Side-chain changes in a nanobody against a bacterial HEPN domain-containing protein

The starting design was a nanobody modelled against a helical face of a bacterial HEPN domain-containing protein. All structures and binding effects described here were computed, not measured.

Target: MYLEDLCFDAQQAAEKALKALCIERGIEFPYVHDLARLITLLQDEGQPVPDEVTEAGRLTRYAVFTRYPGLDDPVTEEDHNRAVSIAERVVEWVEDRLDAGGGTPDS

Starting nanobody: QVQLQESGGGLVQPGGSLRLSCAASGTGASLKVMGWYRQAPGKERELVASIWGRSVTLYAESVEGRFTISRDNVKNTLYLQMNSLKPEDTAMYYCRDLRTGSWGQGTQVTVSS

Co-folded model of the target and the binder:
């Protein structure tokens, strides 16, 4: 129950971060939860993406299935720990790219 | 082990405001990935807001535009500013360190005319 909500939150954080980078780079994207597709769009526009960030594709399932009880196996604590770790690395990576991209707004 | 202590709850009229605080202490208290949850009587605990890294914030649809999560890394304190409060916001509010899974003890918010 709350583990599914945490995994959903992790997916949402990674999605928001990746979309922010796409917007910064002027990359159009569809309104989807598919994180692997967002990463592919970045790669197609010349942004190298580290392997640990490409793991974000593993989070996509949490945007769809964790909200429908009884349809999937329960989310474990290991699933949660992995999801939070992946999302944190994605967010940190994106924030570093936004700072290094030279388009950082003045605070 | 991270220790979390919430404060700032209370009784407030509809339309009012409260600011919740969550003081973090202990080894590894970085506040990089934090959340606020709430649990109304007879309901499941639900995520209200979370903050990831420096600037990524997420909000439950029911509170978006009214609540703001923020953090003060000097004071090791997480905040939840709650404006335009409604009776349905009545709940026990908890902060959580999402990295460690640690919970605070909770602070009660009651919105009643």
């Amino acid at each position: 129950m709350y583990l599914e909500d945490l995994c959903f939150d992790a997916q949402q954080a990674a999605e928001k971060a990746l979309k922010a980078l796409c917007i910064e780079r002027g990359i159009e994207f569809p309104y989807v939860h598919d994180l692997a597709r967002l990463i592919t769009l970045l790669q197609d526009e010349g942004q190298p993406v580290p392997d640990e960030v490409t793991e974000a594709g593993r989070l996509t399932r949490y945007a769809v299935f964790t909200r429908y009880p009884g349809l999937d196996d329960p989310v474990t604590e290991e699933d949660h720990n992995r999801a939070v770790s992946i999302a944190e690395r994605v967010v940190e990576w994106v924030e570093d790219r936004l700072d290094a991209g030279g388009g950082t707004p003045d605070s | 082990q991270v220790q979390l202590q919430e404060s700032g709850g209370g009784l407030v009229q509809p339309g009012g405001s409260l600011r919740l605080s969550c003081a973090a202490s202990g080894t590894g208290a970085s506040l990089k990935v934090m959340g606020w949850y709430r649990q109304a009587p007879g309901k499941e605990r639900e995520l209200v807001a979370s903050i990831w890294g420096r600037s990524v914030t997420l909000y439950a649809e029911s509170v978006e535009g009214r609540f703001t999560i923020s953090r003060d890394n000097v004071k090791n304190t997480l905040y939840l500013q709650m404006n335009s409060l409604k009776p349905e916001d009545t709940a026990m509010y908890y902060c959580r360190d999402l990295r460690t899974g640690s919970w605070g003890q909770g602070t009660q918010v009651t919105v009643s005319s």

Numbering is sequential along each chain, without an antibody scheme. The nanobody's CDR2 loop lay across target Asp9, Ala13, Lys16, Val91 and Glu95. CDR1 and CDR3 reached target Glu88, while the framework met the target's N-terminal end. Each round altered the running best nanobody and was compared with it.

Round 1 changed serine 50 to tyrosine and arginine 54 to lysine. Ser50 had hydrogen-bonded to target Asp9, and Arg54 had formed salt bridges with target Glu95 and Asp99. The variant was expected to be a much weaker binder. Lys54 kept only the Asp99 bridge, and both Tyr50 and binder Trp52 lacked hydrogen bonds to Asp9, suggesting that the ring disrupted this polar cluster.

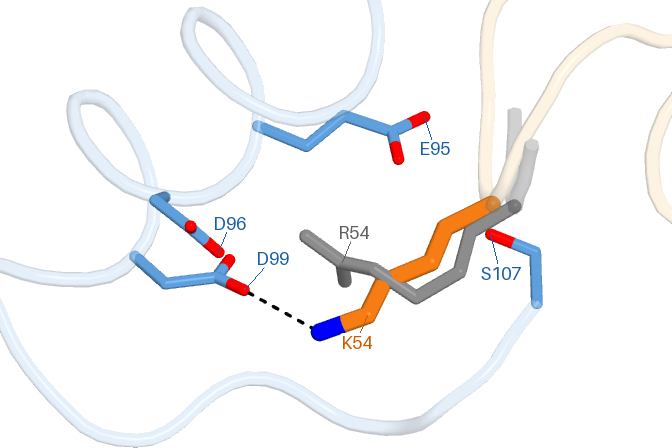
Arginine 54 to lysine near target Glu95 and Asp99, with the old side chain gray, the new one orange and target residues blue. Only one of the repeated predictions is pictured each time, with dashes for its possible hydrogen bonds; the text counts only contacts that most of the models share.

Round 2 changed leucine 58 to asparagine and arginine 96 to leucine. Leu58 had rested against target Asp9, Gln12, Ala13 and Lys16, and Arg96 against target Leu6. The pair was predicted to be advantageous and became the running best. Asn58 hydrogen-bonded to Asp9 and Lys16, while Leu96 only grazed Leu6. An amide can donate and accept hydrogen bonds, which may suit a site between opposite charges, although neither change was tried alone.

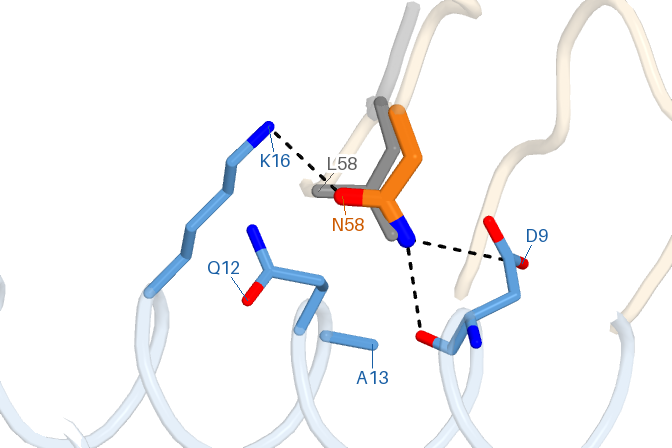
Leucine 58 to asparagine, with target Asp9, Gln12, Ala13 and Lys16.

In round 3, valine 33 went to serine and serine 50 to proline. They had contacted target Glu88 and Asp9, respectively. A large loss was predicted. Ser33 gained a hydrogen bond to Glu88, but proline cannot donate one to Asp9, and binder Asn58 lost part of its contact there, which probably mattered more.

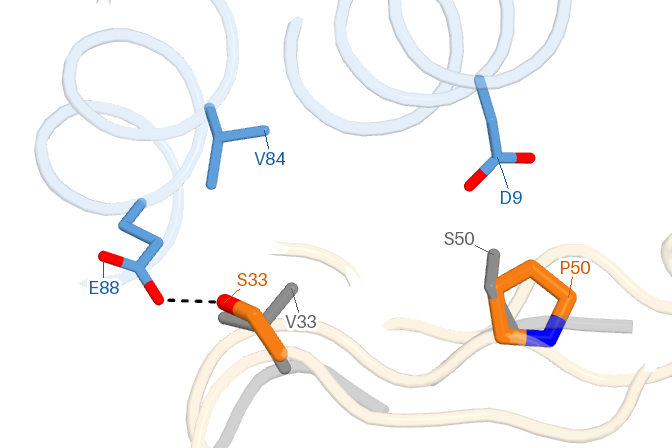
Valine 33 to serine and serine 50 to proline, with target Asp9, Val84 and Glu88.

Round 4 changed tryptophan 52 to aspartate and arginine 99 to tyrosine. Trp52 had bonded to target Asp9 and covered target Ala10, Ala13, Val84, Ala87 and Val91, while Arg99 paired with target Glu88. This was predicted to be very damaging, and no reliable binding arrangement emerged. Replacing a broad ring with a small acid on a largely nonpolar patch was the likelier cause.

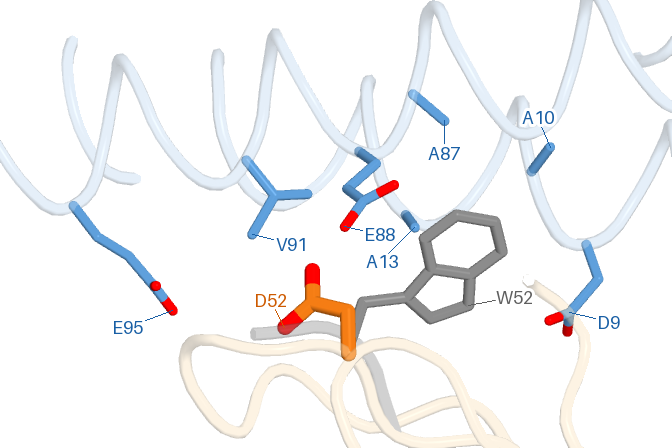
Tryptophan 52 to aspartate, overlaid on the earlier design's pose, near target Asp9, Ala13 and Val91.

Round 5 changed leucine 96 to aspartate and arginine 99 to glycine, replacing residues that brushed target Leu6 and bridged to target Glu88. The changes were predicted to be tolerated, leaving the running best in place. Asp96 hydrogen-bonded to target Tyr2, and Gly99 hardly reached the target, so the salt bridge appeared dispensable or compensated.

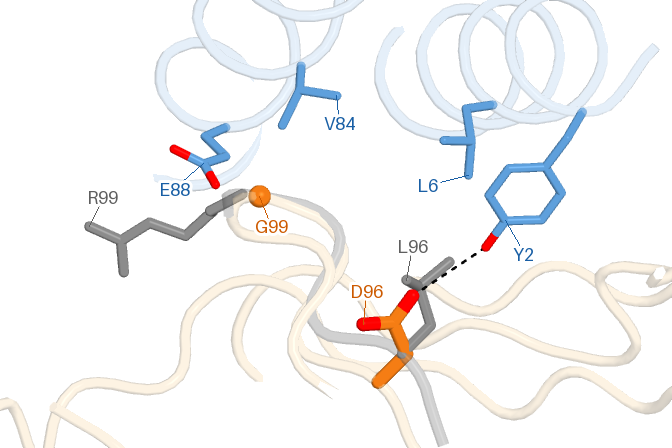
Arginine 99 to glycine and leucine 96 to aspartate, with target Tyr2, Leu6 and Glu88.

In round 6, serine 55 became asparagine and asparagine 58 became aspartate. The backbone of Ser55 had bonded to target Glu95, and Asn58 to target Asp9 and Lys16. A weaker binder was expected. Asn55 kept the backbone bond, but Asp58 lost its hydrogen bonds, and binder Ser50 and Trp52 lost theirs to Asp9. Repulsion between the neighboring acids was a plausible reason.

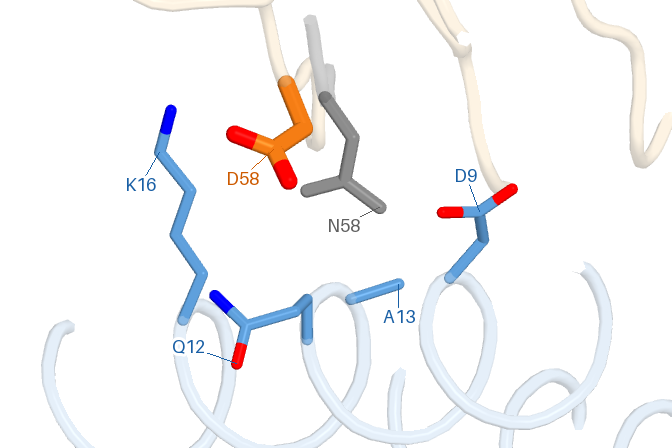
Asparagine 58 to aspartate, with target Asp9, Gln12 and Lys16.

Round 7 changed serine 55 to glycine and leucine 98 to isoleucine. Ser55 had bonded to target Glu95, and Leu98 had lightly touched target Leu6, Asp9, His80 and Val84. Predicted binding was about the same. Ile98 settled against Leu6 and Val84, and Gly55 retained the Glu95 bond, which needs only the backbone.

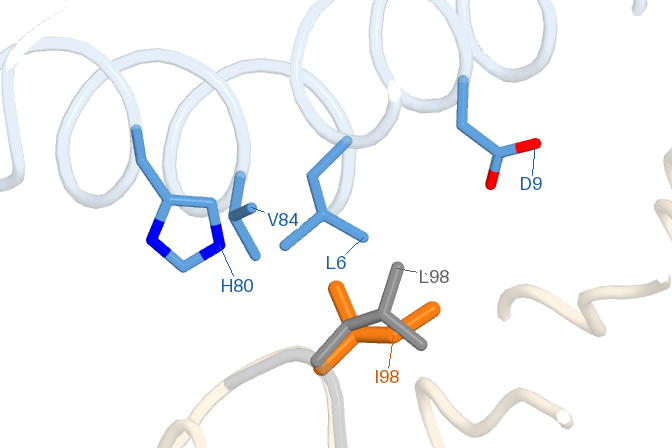
Leucine 98 to isoleucine, with target Leu6, His80 and Val84.

Round 8 changed valine 33 to isoleucine, serine 50 to tyrosine and arginine 99 to threonine. Val33 and Arg99 had contacted target Glu88, and Ser50 had bonded to target Asp9. The predicted loss was large, with no dependable placement on the target. Tyr50, shared with round 1, was the leading suspect.

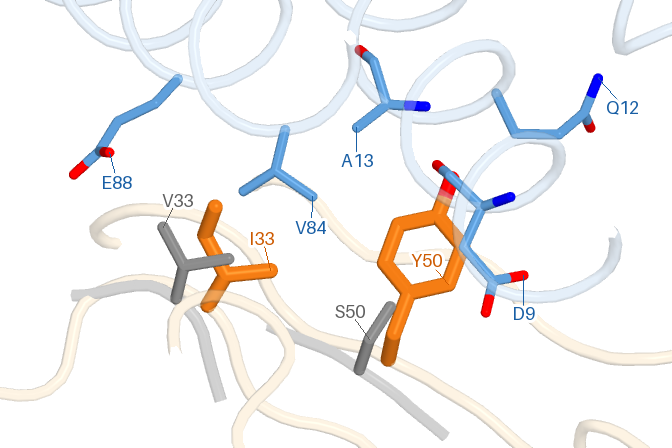
Serine 50 to tyrosine and valine 33 to isoleucine, with target Asp9 and Glu88.

In round 9, valine 56 went to isoleucine and threonine 57 to methionine. Val56 had lain against target Ala13 and Lys16, and the backbone of Thr57 had bonded to Lys16. The pair was predicted to be neutral. Met57 preserved that bond, and Ile56 also reached target Ala17 and Val91, suggesting room for slightly more bulk but little reward.

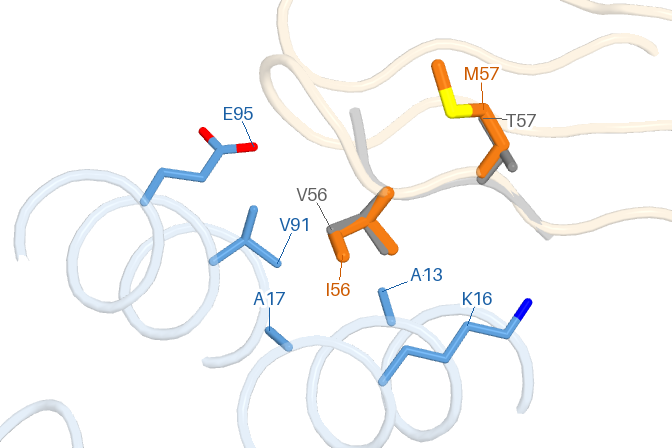
Valine 56 to isoleucine and threonine 57 to methionine, with target Ala13, Lys16 and Val91.

Round 10 changed serine 50 to arginine, serine 55 to alanine and asparagine 58 to glutamine. Ser50 and Asn58 had bonded to target Asp9, Asn58 also to target Lys16, and Ser55 to target Glu95. A far weaker binder was expected. Arg50 formed a salt bridge with Asp9, but binder Trp52 lost its bond there and Gln58 made none to Lys16. The longer side chains probably fitted this site poorly.

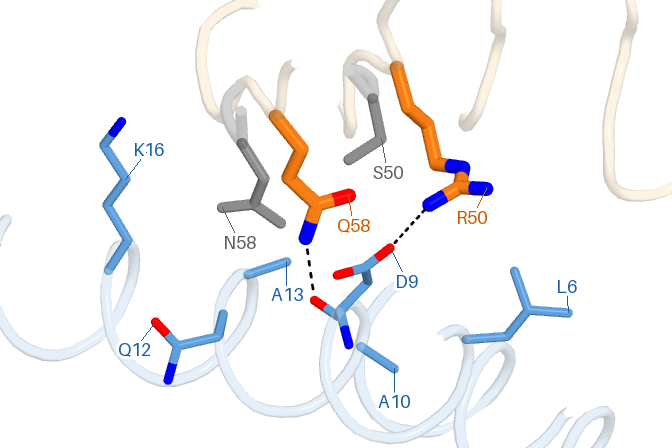
Asparagine 58 to glutamine and serine 50 to arginine, with target Asp9 and Lys16.

Round 11 changed arginine 54 to glutamate, asparagine 58 to aspartate and leucine 98 to phenylalanine. Arg54 had bridged to target Asp99, Asn58 had bonded to target Asp9 and Lys16, and Leu98 had skimmed target Leu6 and Val84. The combination was predicted to be damaging. Phe98 made fuller contact, but the salt bridge vanished and the Asp9 bonds lost in round 6 broke again, consistent with acids being unwelcome beside target acids.

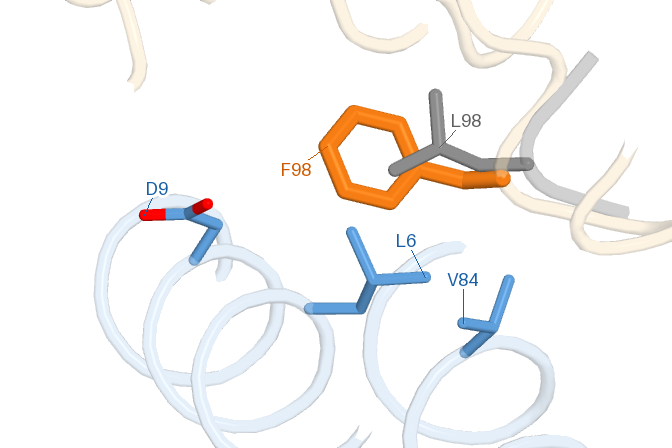
Leucine 98 to phenylalanine, with target Leu6, Asp9 and Val84.

In round 12, lysine 32 became asparagine and leucine 98 became valine. Lys32 had paired with target Glu92, and Leu98 had sat loosely by target Leu6 and Val84. These changes were predicted to be tolerated, without gain. Asn32 bonded to target Glu88 instead, perhaps offsetting the lost salt bridge, and Val98 leaned on Leu6 and Val84.

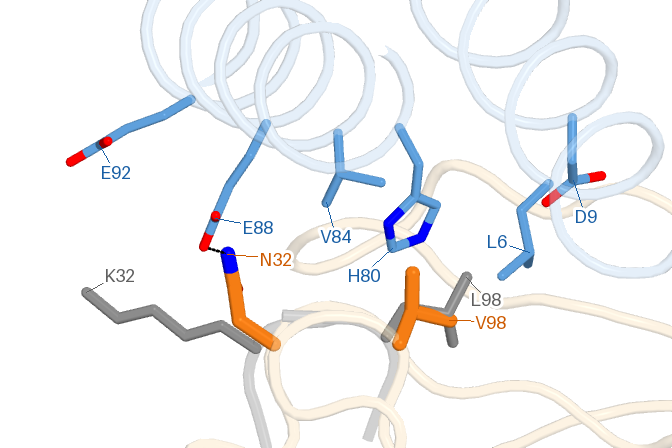
Leucine 98 to valine and lysine 32 to asparagine, with target Leu6, Val84, Glu88 and Glu92.

Round 13 changed serine 50 to arginine, arginine 54 to histidine and valine 56 to tryptophan. The old residues had contacted target Asp9, Glu95 and Asp99, and Ala13 and Lys16, respectively. A large loss was predicted, and the complex could not be modelled with confidence. Bulk at positions 50 and 56 may have crowded the interface.

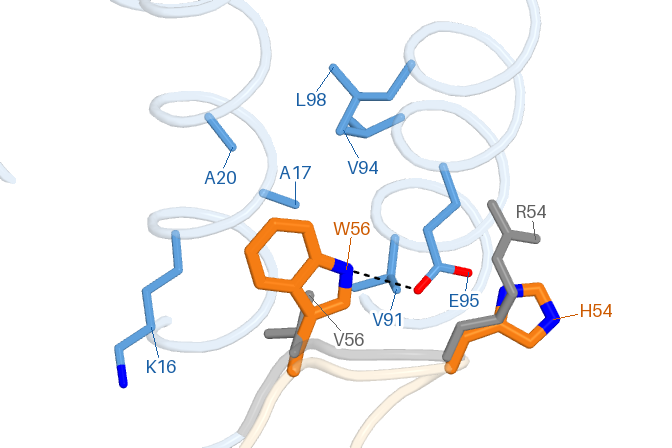
Valine 56 to tryptophan and arginine 54 to histidine, with target Lys16, Val91 and Glu95.

Round 14 changed asparagine 58 to methionine and leucine 98 to arginine. Asn58 had bonded to target Asp9 and Lys16, which left Leu98 as a marginal neighbor of Asp9. Little difference in binding was predicted. Met58 lay against target Gln12 without hydrogen bonds, while Arg98 formed a salt bridge with Asp9, possibly compensating.

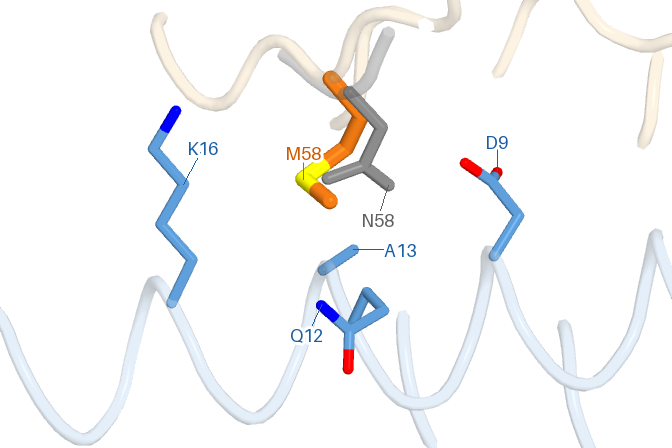
Asparagine 58 to methionine, with target Asp9, Gln12 and Lys16.

In round 15, tryptophan 52 went to methionine and threonine 57 to tryptophan. Trp52 had spanned the target's nonpolar patch and bonded to target Asp9, while Thr57 bonded to target Lys16. The variant was expected to bind much more weakly. Trp57 kept the backbone bond, but Met52 covered only target Ala13, Ala87 and Val91. Hydrophobicity alone seemed unable to replace the ring's breadth and hydrogen bond.

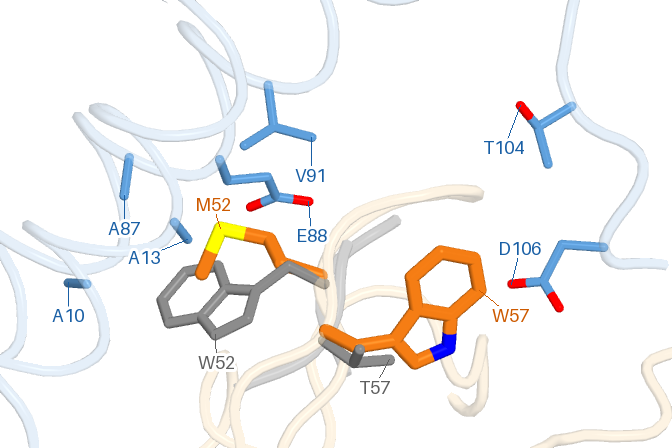
Tryptophan 52 to methionine and threonine 57 to tryptophan, with target Ala13, Ala87 and Val91.

Round 16 changed threonine 57 to leucine, leucine 96 back to arginine and arginine 99 to leucine. The old residues had contacted target Lys16, Leu6 and Glu88, respectively. A gain was predicted, and this became the running best. Leu57 kept the backbone bond, Leu99 rested on Glu88, and Arg96 made only glancing contacts. Framework Tyr37 and Glu44 newly reached target Met1, but the contacts did not clearly explain the gain.

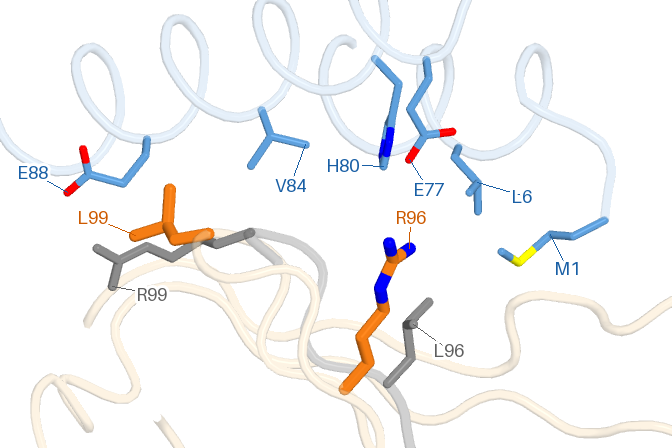
Arginine 99 to leucine and leucine 96 to arginine, with target Met1, Leu6 and Glu88.

Round 17 changed glycine 53 to asparagine and asparagine 58 to tyrosine. Gly53 had just reached target Val91 and Glu95, and Asn58 had bonded to target Asp9 and Lys16. This was predicted to be severely damaging, and no credible pose was found. Either larger side chain could have displaced CDR2.

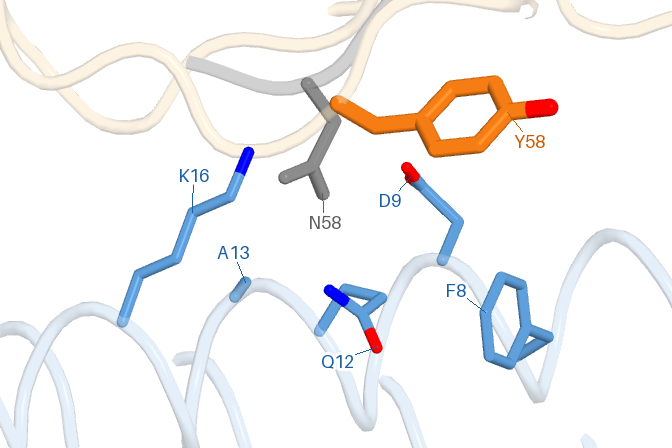
Asparagine 58 to tyrosine, overlaid on the earlier design's pose, near target Asp9, Gln12 and Lys16.

The best design overall came from round 16. It differed from the start by Leu57, Asn58 and Leu99, had a confidently modelled interface, and was expected to be a stronger binder.

Final nanobody: QVQLQESGGGLVQPGGSLRLSCAASGTGASLKVMGWYRQAPGKERELVASIWGRSVLNYAESVEGRFTISRDNVKNTLYLQMNSLKPEDTAMYYCRDLLTGSWGQGTQVTVSS

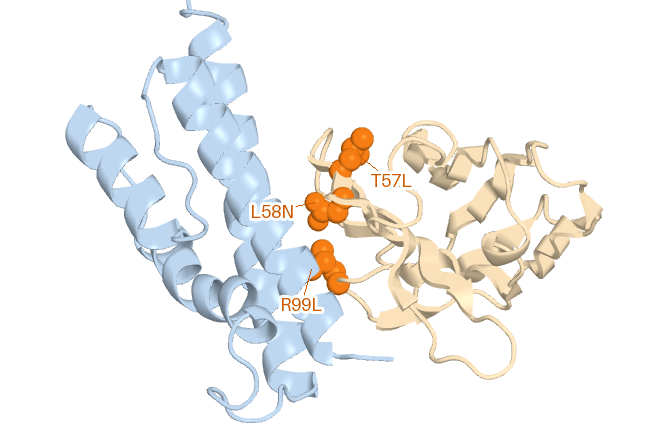
The final complex, with the target pale blue, the nanobody pale orange and side chains differing from the start as orange spheres.

The predictions favored an interface carried by CDR2: a small hydrogen-bonding serine at binder position 50 beside target Asp9, tryptophan at 52 over the nonpolar patch, and asparagine at 58 between target Asp9 and Lys16. They also supported keeping arginine at 54 near target Glu95 and Asp99, and a modest aliphatic residue at 56. Binder positions 55 and 57 bonded mainly through the backbone, and positions 32, 96, 98 and 99 accepted varied side chains. The predictions disfavored bulk or proline at 50, loss of the ring at 52, and an acid at 58, although each of these inferences rested on changes made in combination.